The target was an AsnC family transcriptional regulator from Hyphomicrobiales.

Target sequence: MLFEYTRRRGVRSPVTDAPTFRVGKLAQAKTADQTGADLSDLIDRSYNYHSPRELHWHLAERLGLAPAAVRIRETAAA

Starting minibinder sequence: SPGDPFTPEDALILMIFLYRKYKKDPGITREQIRELVRRLVTISPETVEAIVEGFFRLRREMARKAQ

Predicted structure:
Amino acid sequence: MLFEYTRRRGVRSPVTDAPTFRVGKLAQAKTADQTGADLSDLIDRSYNYHSPRELHWHLAERLGLAPAAVRIRETAAA
Amino acid sequence: SPGDPFTPEDALILMIFLYRKYKKDPGITREQIRELVRRLVTISPETVEAIVEGFFRLRREMARKAQ
């Protein structure tokens, strides 16, 4: 499954001293046979992610999916 | 991205991610954390064990500071 998300600015990490991002919007990507669903309520949009890899781990675990079954792509905010 | 090489920074971030999720679960075992790590990433057994050990060390240190 492919999920699309937008970024918002997160709080700089006190552990890694790196910029973080928060998720603005989350949706399942549209396909020829599917309607993209808004999934923003499935995540804590105040969570500060260090990287897209952390978001991937969080989504896979939140949804009960194998990590290989989950793909993510950043999109521009509407 | 999920396809990029796994780095020492990724290991730290994964350890913090697991801590945030399970810091208040007194029943979670090393085997359960190991399985979670192996489910999320494909890495050497040595790196898996380092992350597992780091998770429990971090939880112990944070619990001590809360006292």
């Amino acid at each position: 499954m492919l999920f699309e998300y937008t970024r918002r600015r997160g709080v700089r990490s006190p552990v890694t001293d790196a910029p973080t991002f928060r998720v603005g919007k989350l949706a399942q990507a549209k396909t020829a046979d599917q309607t993209g669903a808004d999934l923003s309520d499935l995540i804590d949009r105040s969570y500060n992610y260090h990287s897209p890899r952390e978001l991937h781990w969080h989504l896979a675990e939140r949804l009960g999916l194998a990590p290989a079954a989950v793909r993510i792509r950043e999109t521009a905010a509407a | 991205s999920p396809g990029d090489p796994f780095t020492p920074e990724d290991a730290l971030i994964l350890m913090i991610f697991l801590y945030r999720k399970y810091k208040k679960d007194p029943g979670i075992t090393r085997e359960q954390i190991r399985e979670l790590v192996r489910r999320l990433v494909t890495i050497s057994p040595e790196t898996v064990e380092a992350i597992v050990e780091g998770f429990f060390r971090l939880r112990r240190e944070m619990a001590r500071k809360a006292q």

All structures and binding outcomes described here were inferred by computation, and none was measured.

## Variant 1: F17Y

In the starting sequence, which served as the first working design, F17 on binder helix 1 lay against target E54, W57 and H58. The calculation was indifferent to F17Y, and phenylalanine was retained. The tyrosine kept those contacts and added a hydrogen bond to target E61, while binder L40 gained packing against E61 and binder K21 lost it. The new bond may have done little more than repay the cost of taking its polar partners out of water.

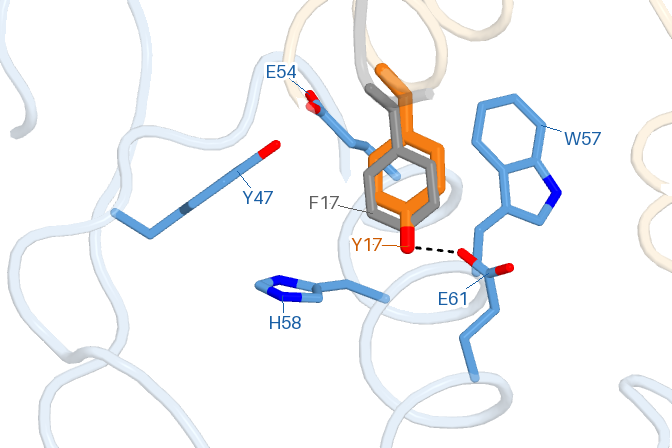
F17Y among target Y47, E54, W57, H58 and E61, with the old side chain in gray, the new one in orange and the target's residues in blue. Each close-up shows one of several predicted models, with close polar atoms joined by dashes; the text counts only contacts that most of the models share.

## Variant 2: P2T+G3Y

P2T+G3Y altered the binder's N-terminal loop, where P2 rested on target H56 and G3 had no lasting contact. The pair was disfavored by the calculation. The variant could not be placed reliably on the target, so its contacts were unknown. Proline restricts a backbone and glycine permits unusual turns, and losing either could have changed the loop's shape.

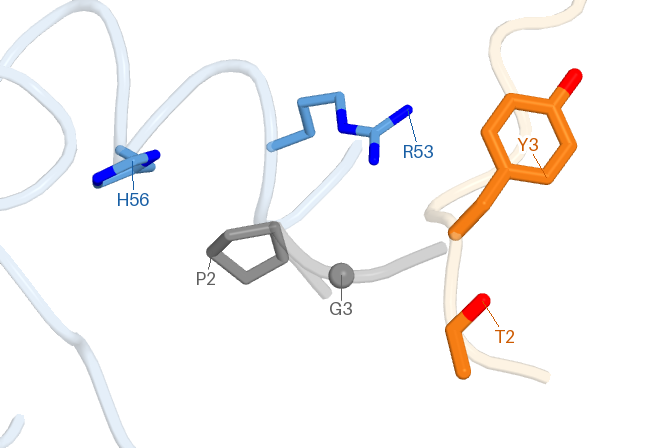
P2T+G3Y laid onto the earlier design's pose, beside target R53 and H56.

## Variant 3: D10H+L14W

On binder helix 1, D10 formed a salt bridge with target R53 and packed against it, while L14 touched target W57. The calculation strongly disfavored D10H+L14W and gave no dependable bound structure. Removing the negative charge and crowding W57 with a second indole ring were both plausible causes, though this variant could not separate them.

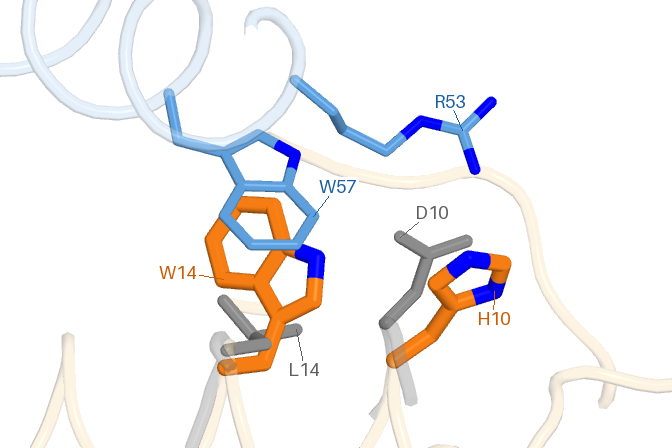
D10H+L14W superimposed on the earlier design's pose, with target R53 and W57.

## Variant 4: F6V

Binder F6 reached from the N-terminal loop to target W57. The substitution F6V was disfavored, and the binder's position became uncertain. Valine is short and branches close to the backbone, so it probably could not span the distance to the tryptophan.

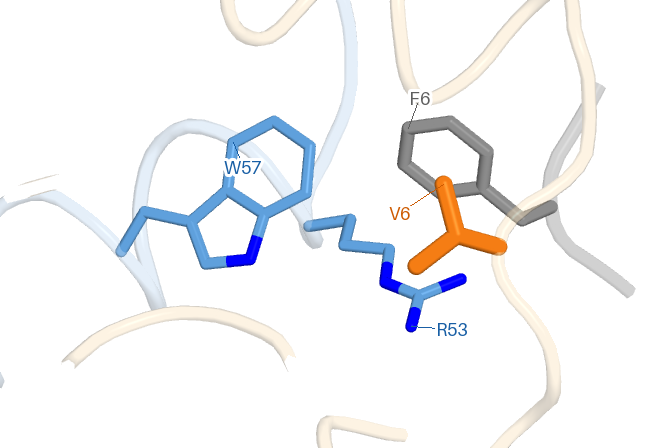
F6V near target R53 and W57.

## Variant 5: L40S

L40S replaced a leucine on binder helix 2 that also leaned on target W57. The calculation disfavored the change, and no trustworthy pose emerged. A small, polar serine would be expected to leave bare some of the hydrophobic surface that leucine had covered.

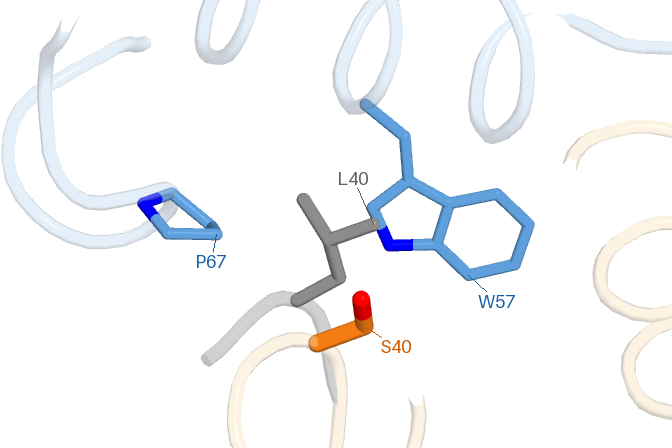
L40S with target W57 and P67.

## Variant 6: S1R

The binder's first residue, S1, made a backbone hydrogen bond to target R53. S1R was disfavored by the calculation, which did not settle on a bound arrangement. Arginine could in principle make the same backbone bond, so that contact alone did not explain the result. Repulsion between the added positive charge and R53 was one possibility.

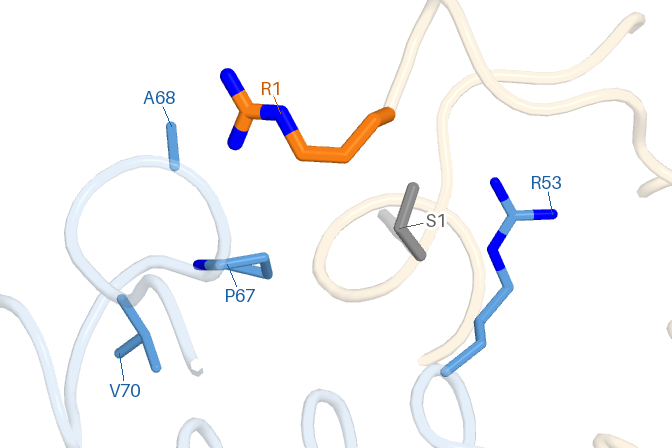
S1R laid onto the earlier design's pose, with target R53, P67, A68 and V70.

## Variant 7: D10Q

D10Q put a neutral amide in place of the binder aspartate that paired with target R53. This variant was disfavored, and its contacts could not be assigned with confidence. Glutamine can accept a hydrogen bond from arginine but cannot balance its charge, which suggested that the ion pair mattered.

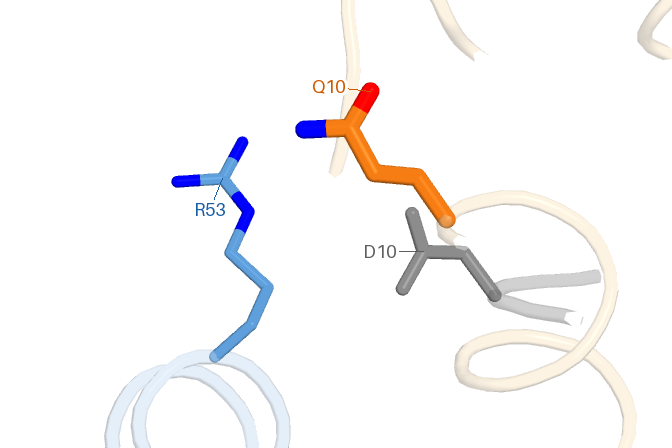
D10Q beside target R53.

## Variant 8: D10E

With D10E, the binder's salt-bridge partner for target R53 kept its charge and grew by one methylene group. The calculation disfavored this substitution too, again without a reliable pose. Charge alone was evidently insufficient. Since glutamine and glutamate are both longer than aspartate, the likeliest reading was that the site needed a carboxylate held close to the helix.

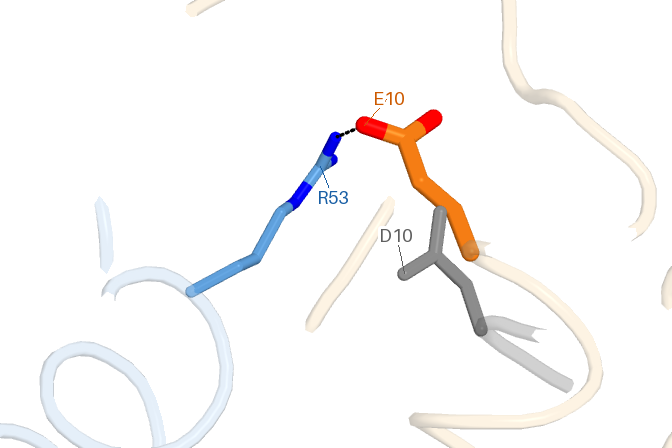
D10E beside target R53.

## Variant 9: D4G+F6L

D4G+F6L changed two binder loop residues: D4, whose backbone hydrogen-bonded to target R53, and F6, which lay on target W57. The pair was neither favored nor disfavored and was not adopted. G4 preserved the backbone bond, which requires no side chain, and L6 still met W57. Set beside F6V, this implied that position 6 needed hydrophobic reach more than an aromatic ring.

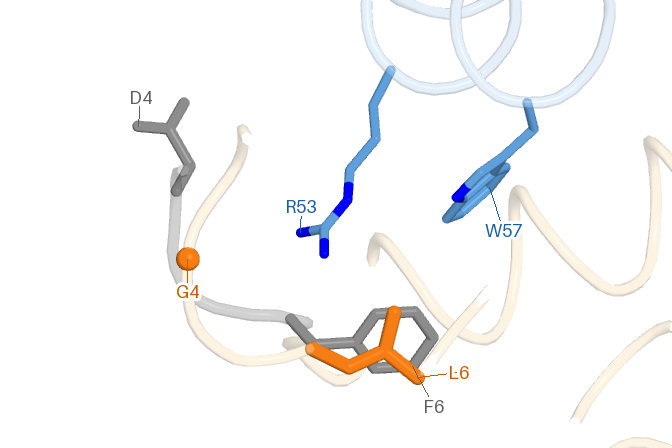
D4G+F6L with target R53 and W57.

## Variant 10: L14M+R20H

Both substitutions in L14M+R20H lay on binder helix 1. L14 had touched target W57, and R20 had packed against target Y47 while forming a salt bridge with target E54. The calculation strongly favored the pair, which was carried forward in the new working design.

M14 stayed on W57, H20 stayed on Y47 without the salt bridge, and binder L36 gained a contact with target E61. A compact ring may have suited Y47 better than a long, flexible arginine, and exposed salt bridges often contribute little. This variant alone could not divide the credit between its substitutions.

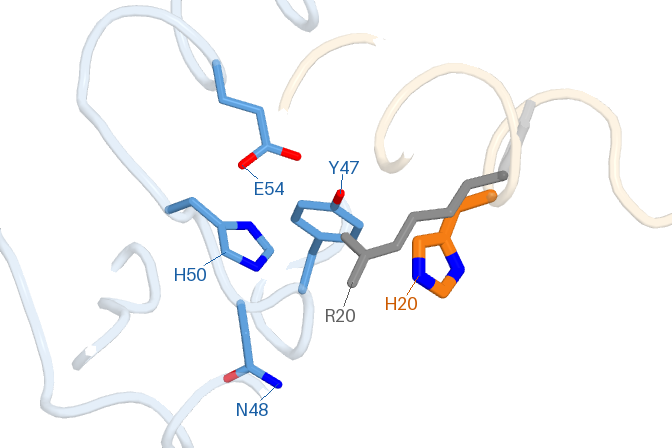
R20H among target Y47, N48, H50 and E54.

## Variant 11: I13D+H20F

Binder I13 sat among target H50, E54 and W57, and binder H20 lay against target Y47. I13D+H20F was disfavored relative to the working design.

D13 hydrogen-bonded to target S51 and still touched W57, while F20 spread over target P14, V15, Y47 and H50. Binder Y19 and L58 picked up target V15, and binder L40 reached target P67. However, the binder's loop lost the backbone bonds from D4 and P5 to target R53, along with the packing of F6 on W57. The added contacts apparently did not offset these losses, and a carboxylate near target E54 may have carried its own penalty.

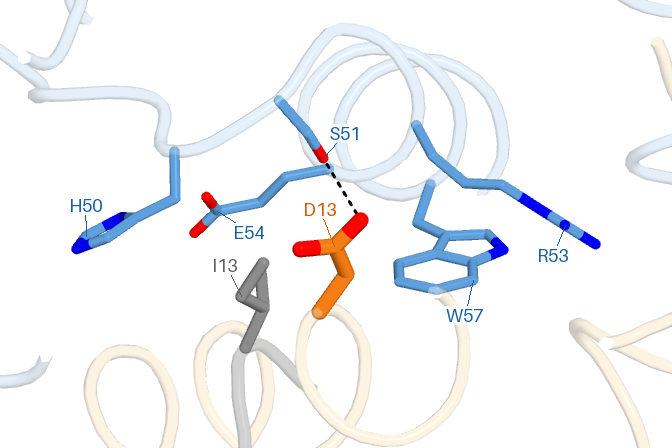
I13D among target H50, S51, R53, E54 and W57.

## Variant 12: F56Y

F56Y added a hydroxyl to a residue on binder helix 3 that had no persistent contact with the target. It was favored by the calculation and joined the working design. Y56 made no steady contact either, and the only interface change was that binder F17 lost a contact with target E61. The contacts did not explain the gain, although an effect on the binder's own fold was conceivable.

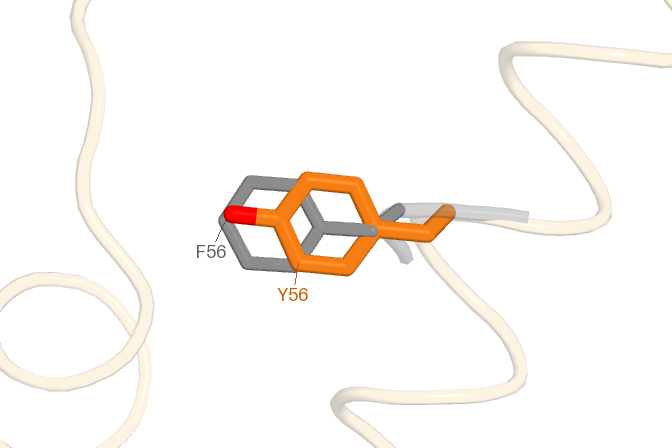
F56Y, with no target residue close enough to be drawn.

## Variant 13: L36T

On binder helix 2, L36 rested against target E61. The calculation favored L36T, and the working design now carried it alongside L14M, R20H and F56Y. The threonine only grazed E61, but binder R39 formed a salt bridge with that glutamate and binder L40 packed against it, while binder K21 lost its packing there. A smaller, more polar residue may have opened the way for a charged partner to reach the carboxylate.

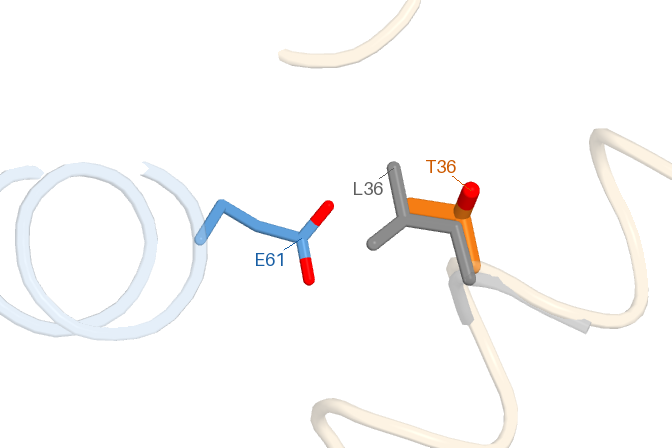
L36T near target E61.

## Variant 14: F17L+H20T

F17L+H20T replaced two rings on binder helix 1, F17 against target E54, W57 and H58, and H20 against target Y47. The combination was strongly disfavored. L17 held on to W57 and H58 but lost E54, and T20 scarcely reached Y47. Both smaller side chains seemed to cover the target less well, although their separate costs remained unknown.

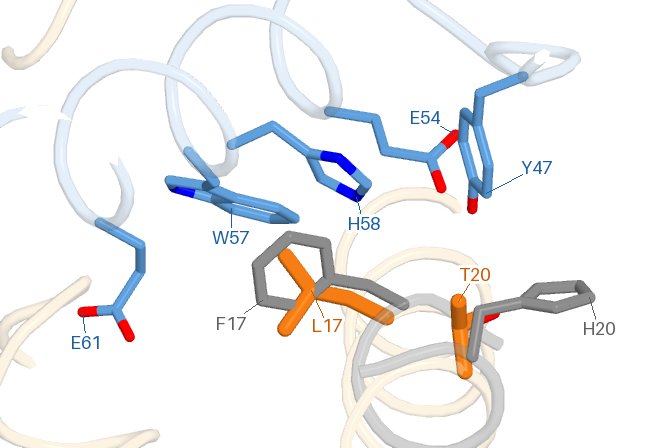
F17L+H20T with target Y47, E54, W57, H58 and E61.

## Variant 15: D4S

Binder D4 engaged target R53 through a backbone hydrogen bond. D4S made no appreciable difference to the calculation, so aspartate stayed. Serine formed the same bond, as glycine had, supporting the view that the side chain and its charge mattered little here.

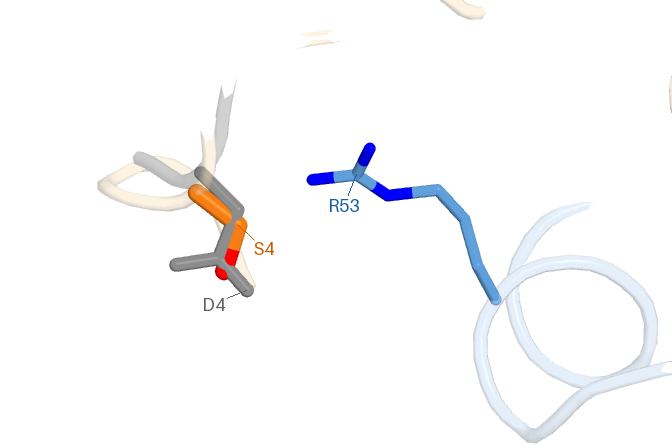
D4S beside target R53.

## Variant 16: M14L

M14L restored the starting leucine where binder M14 lay on target W57. The calculation showed no preference, and the working design kept methionine. Leucine also packed against W57, and binder P2 gained a contact with target P67. Because the two hydrophobic residues appeared interchangeable in this background, the large gain from L14M+R20H probably came mostly from R20H.

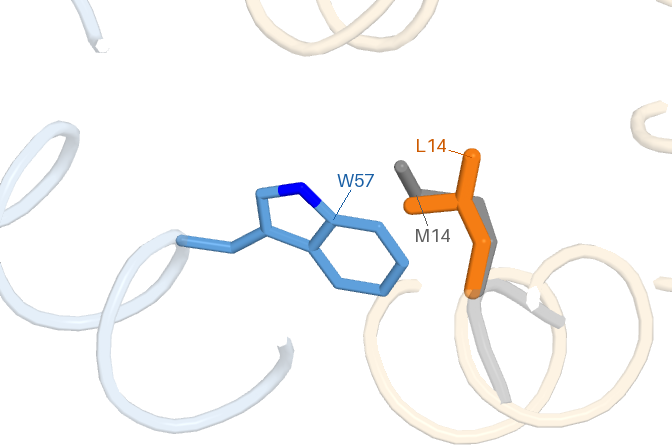
M14L beside target W57.

## Variant 17: D4T+H20Y

D4T+H20Y involved the binder's backbone bond from D4 to target R53 and the contact of H20 with target Y47. The variant came out about level with the working design and was set aside. T4 made only marginal contact with R53, whereas Y20 maintained the packing on Y47. Unless opposing effects canceled, the bond at position 4 was dispensable and another aromatic ring could stand in for histidine.

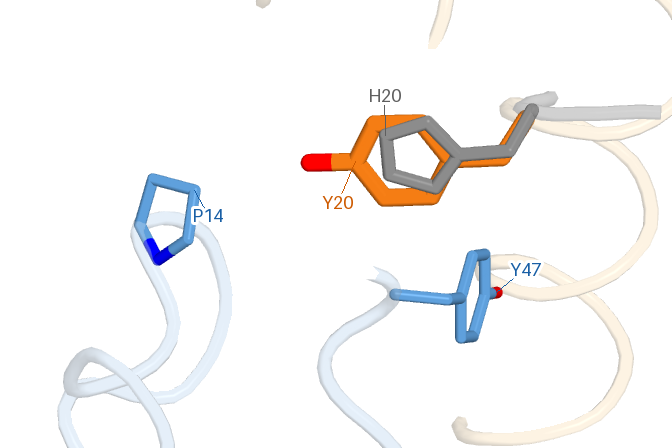
H20Y with target P14 and Y47.

## Variant 18: F6Y+R39H

Before the substitutions F6Y+R39H, binder F6 lay on target W57 and binder R39 paired with target E61. The calculation strongly disfavored this variant. Y6 left W57 and only brushed target R53, while H39 traded the salt bridge for a hydrogen bond to the backbone of target L65. Binder F17 gained a contact with E61. The penalty could have come from lost hydrophobic packing, from exchanging arginine for a shorter and mostly neutral side chain, or from both.

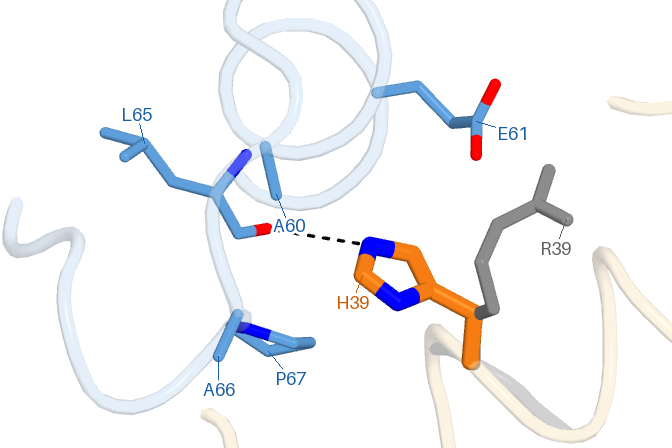
R39H among target A60, E61, L65, A66 and P67.

## Variant 19: H20M+L40F

H20M+L40F removed the binder's ring next to target Y47 and introduced one where L40 touched target W57 and E61. The pair was strongly disfavored by the calculation. M20 hardly met Y47, and F40 kept W57 but exchanged E61 for target P67. Elsewhere, binder F17 lost target E54, binder F17 and K21 gained E61, and binder L12 reached target V15. The bulkier F40 may have shifted the binder, though the weakened Y47 contact was an equally plausible cause.

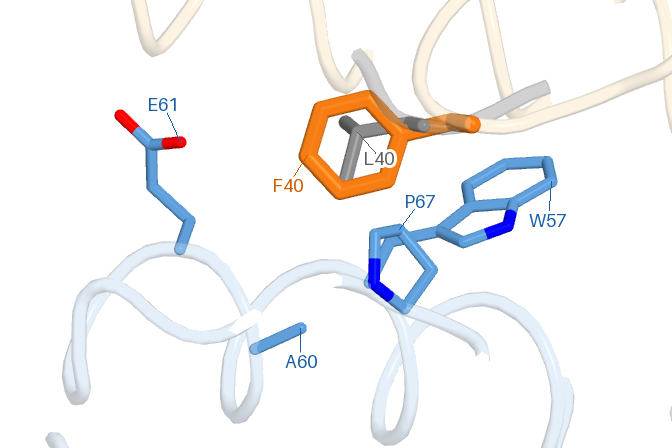
L40F with target W57, A60, E61 and P67.

## What the predictions favored

The best design overall carried L14M+R20H+L36T+F56Y, and the calculation strongly favored it over the start.

Final sequence: SPGDPFTPEDALIMMIFLYHKYKKDPGITREQIRETVRRLVTISPETVEAIVEGFYRLRREMARKAQ

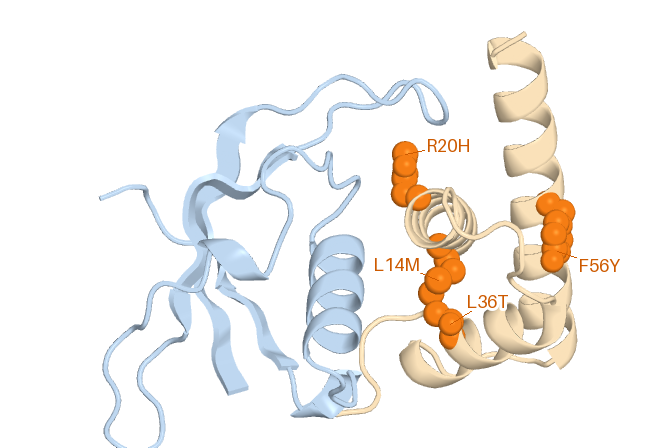
The whole final complex, with the target in pale blue, the binder in pale orange and the side chains that differ from the start as orange spheres.

The confidently predicted interface centered on target W57, which was surrounded by binder F6, I13, M14, F17, L40 and V41. The predictions favored medium to large hydrophobic side chains there, with leucine tolerated at positions 6 and 14 and tyrosine at 17. Binder L12, I16 and L58 extended the packing to the target loop bearing V15 and T16. At binder position 20, an aromatic ring against target Y47 appeared preferable to arginine, with histidine and tyrosine faring similarly.

Charged target residues flanked this hydrophobic center. Target R53 was best served by aspartate at binder position 10 and also bonded to the backbone of binder D4 and P5, with several side chains acceptable at position 4. Target E61 formed salt bridges with binder K21 and R39, and threonine was favored over leucine at nearby position 36. Tyrosine was preferred at binder position 56 for reasons the contacts did not reveal.

The predictions argued against neutralizing or lengthening binder D10, shrinking F6 to valine or L40 to serine, and altering the N-terminus with S1R or P2T+G3Y. On the less certain evidence of paired substitutions, they also discouraged an acid at position 13, tryptophan at 14, loss of the rings at 17 and 20, tyrosine at 6, histidine at 39 and phenylalanine at 40.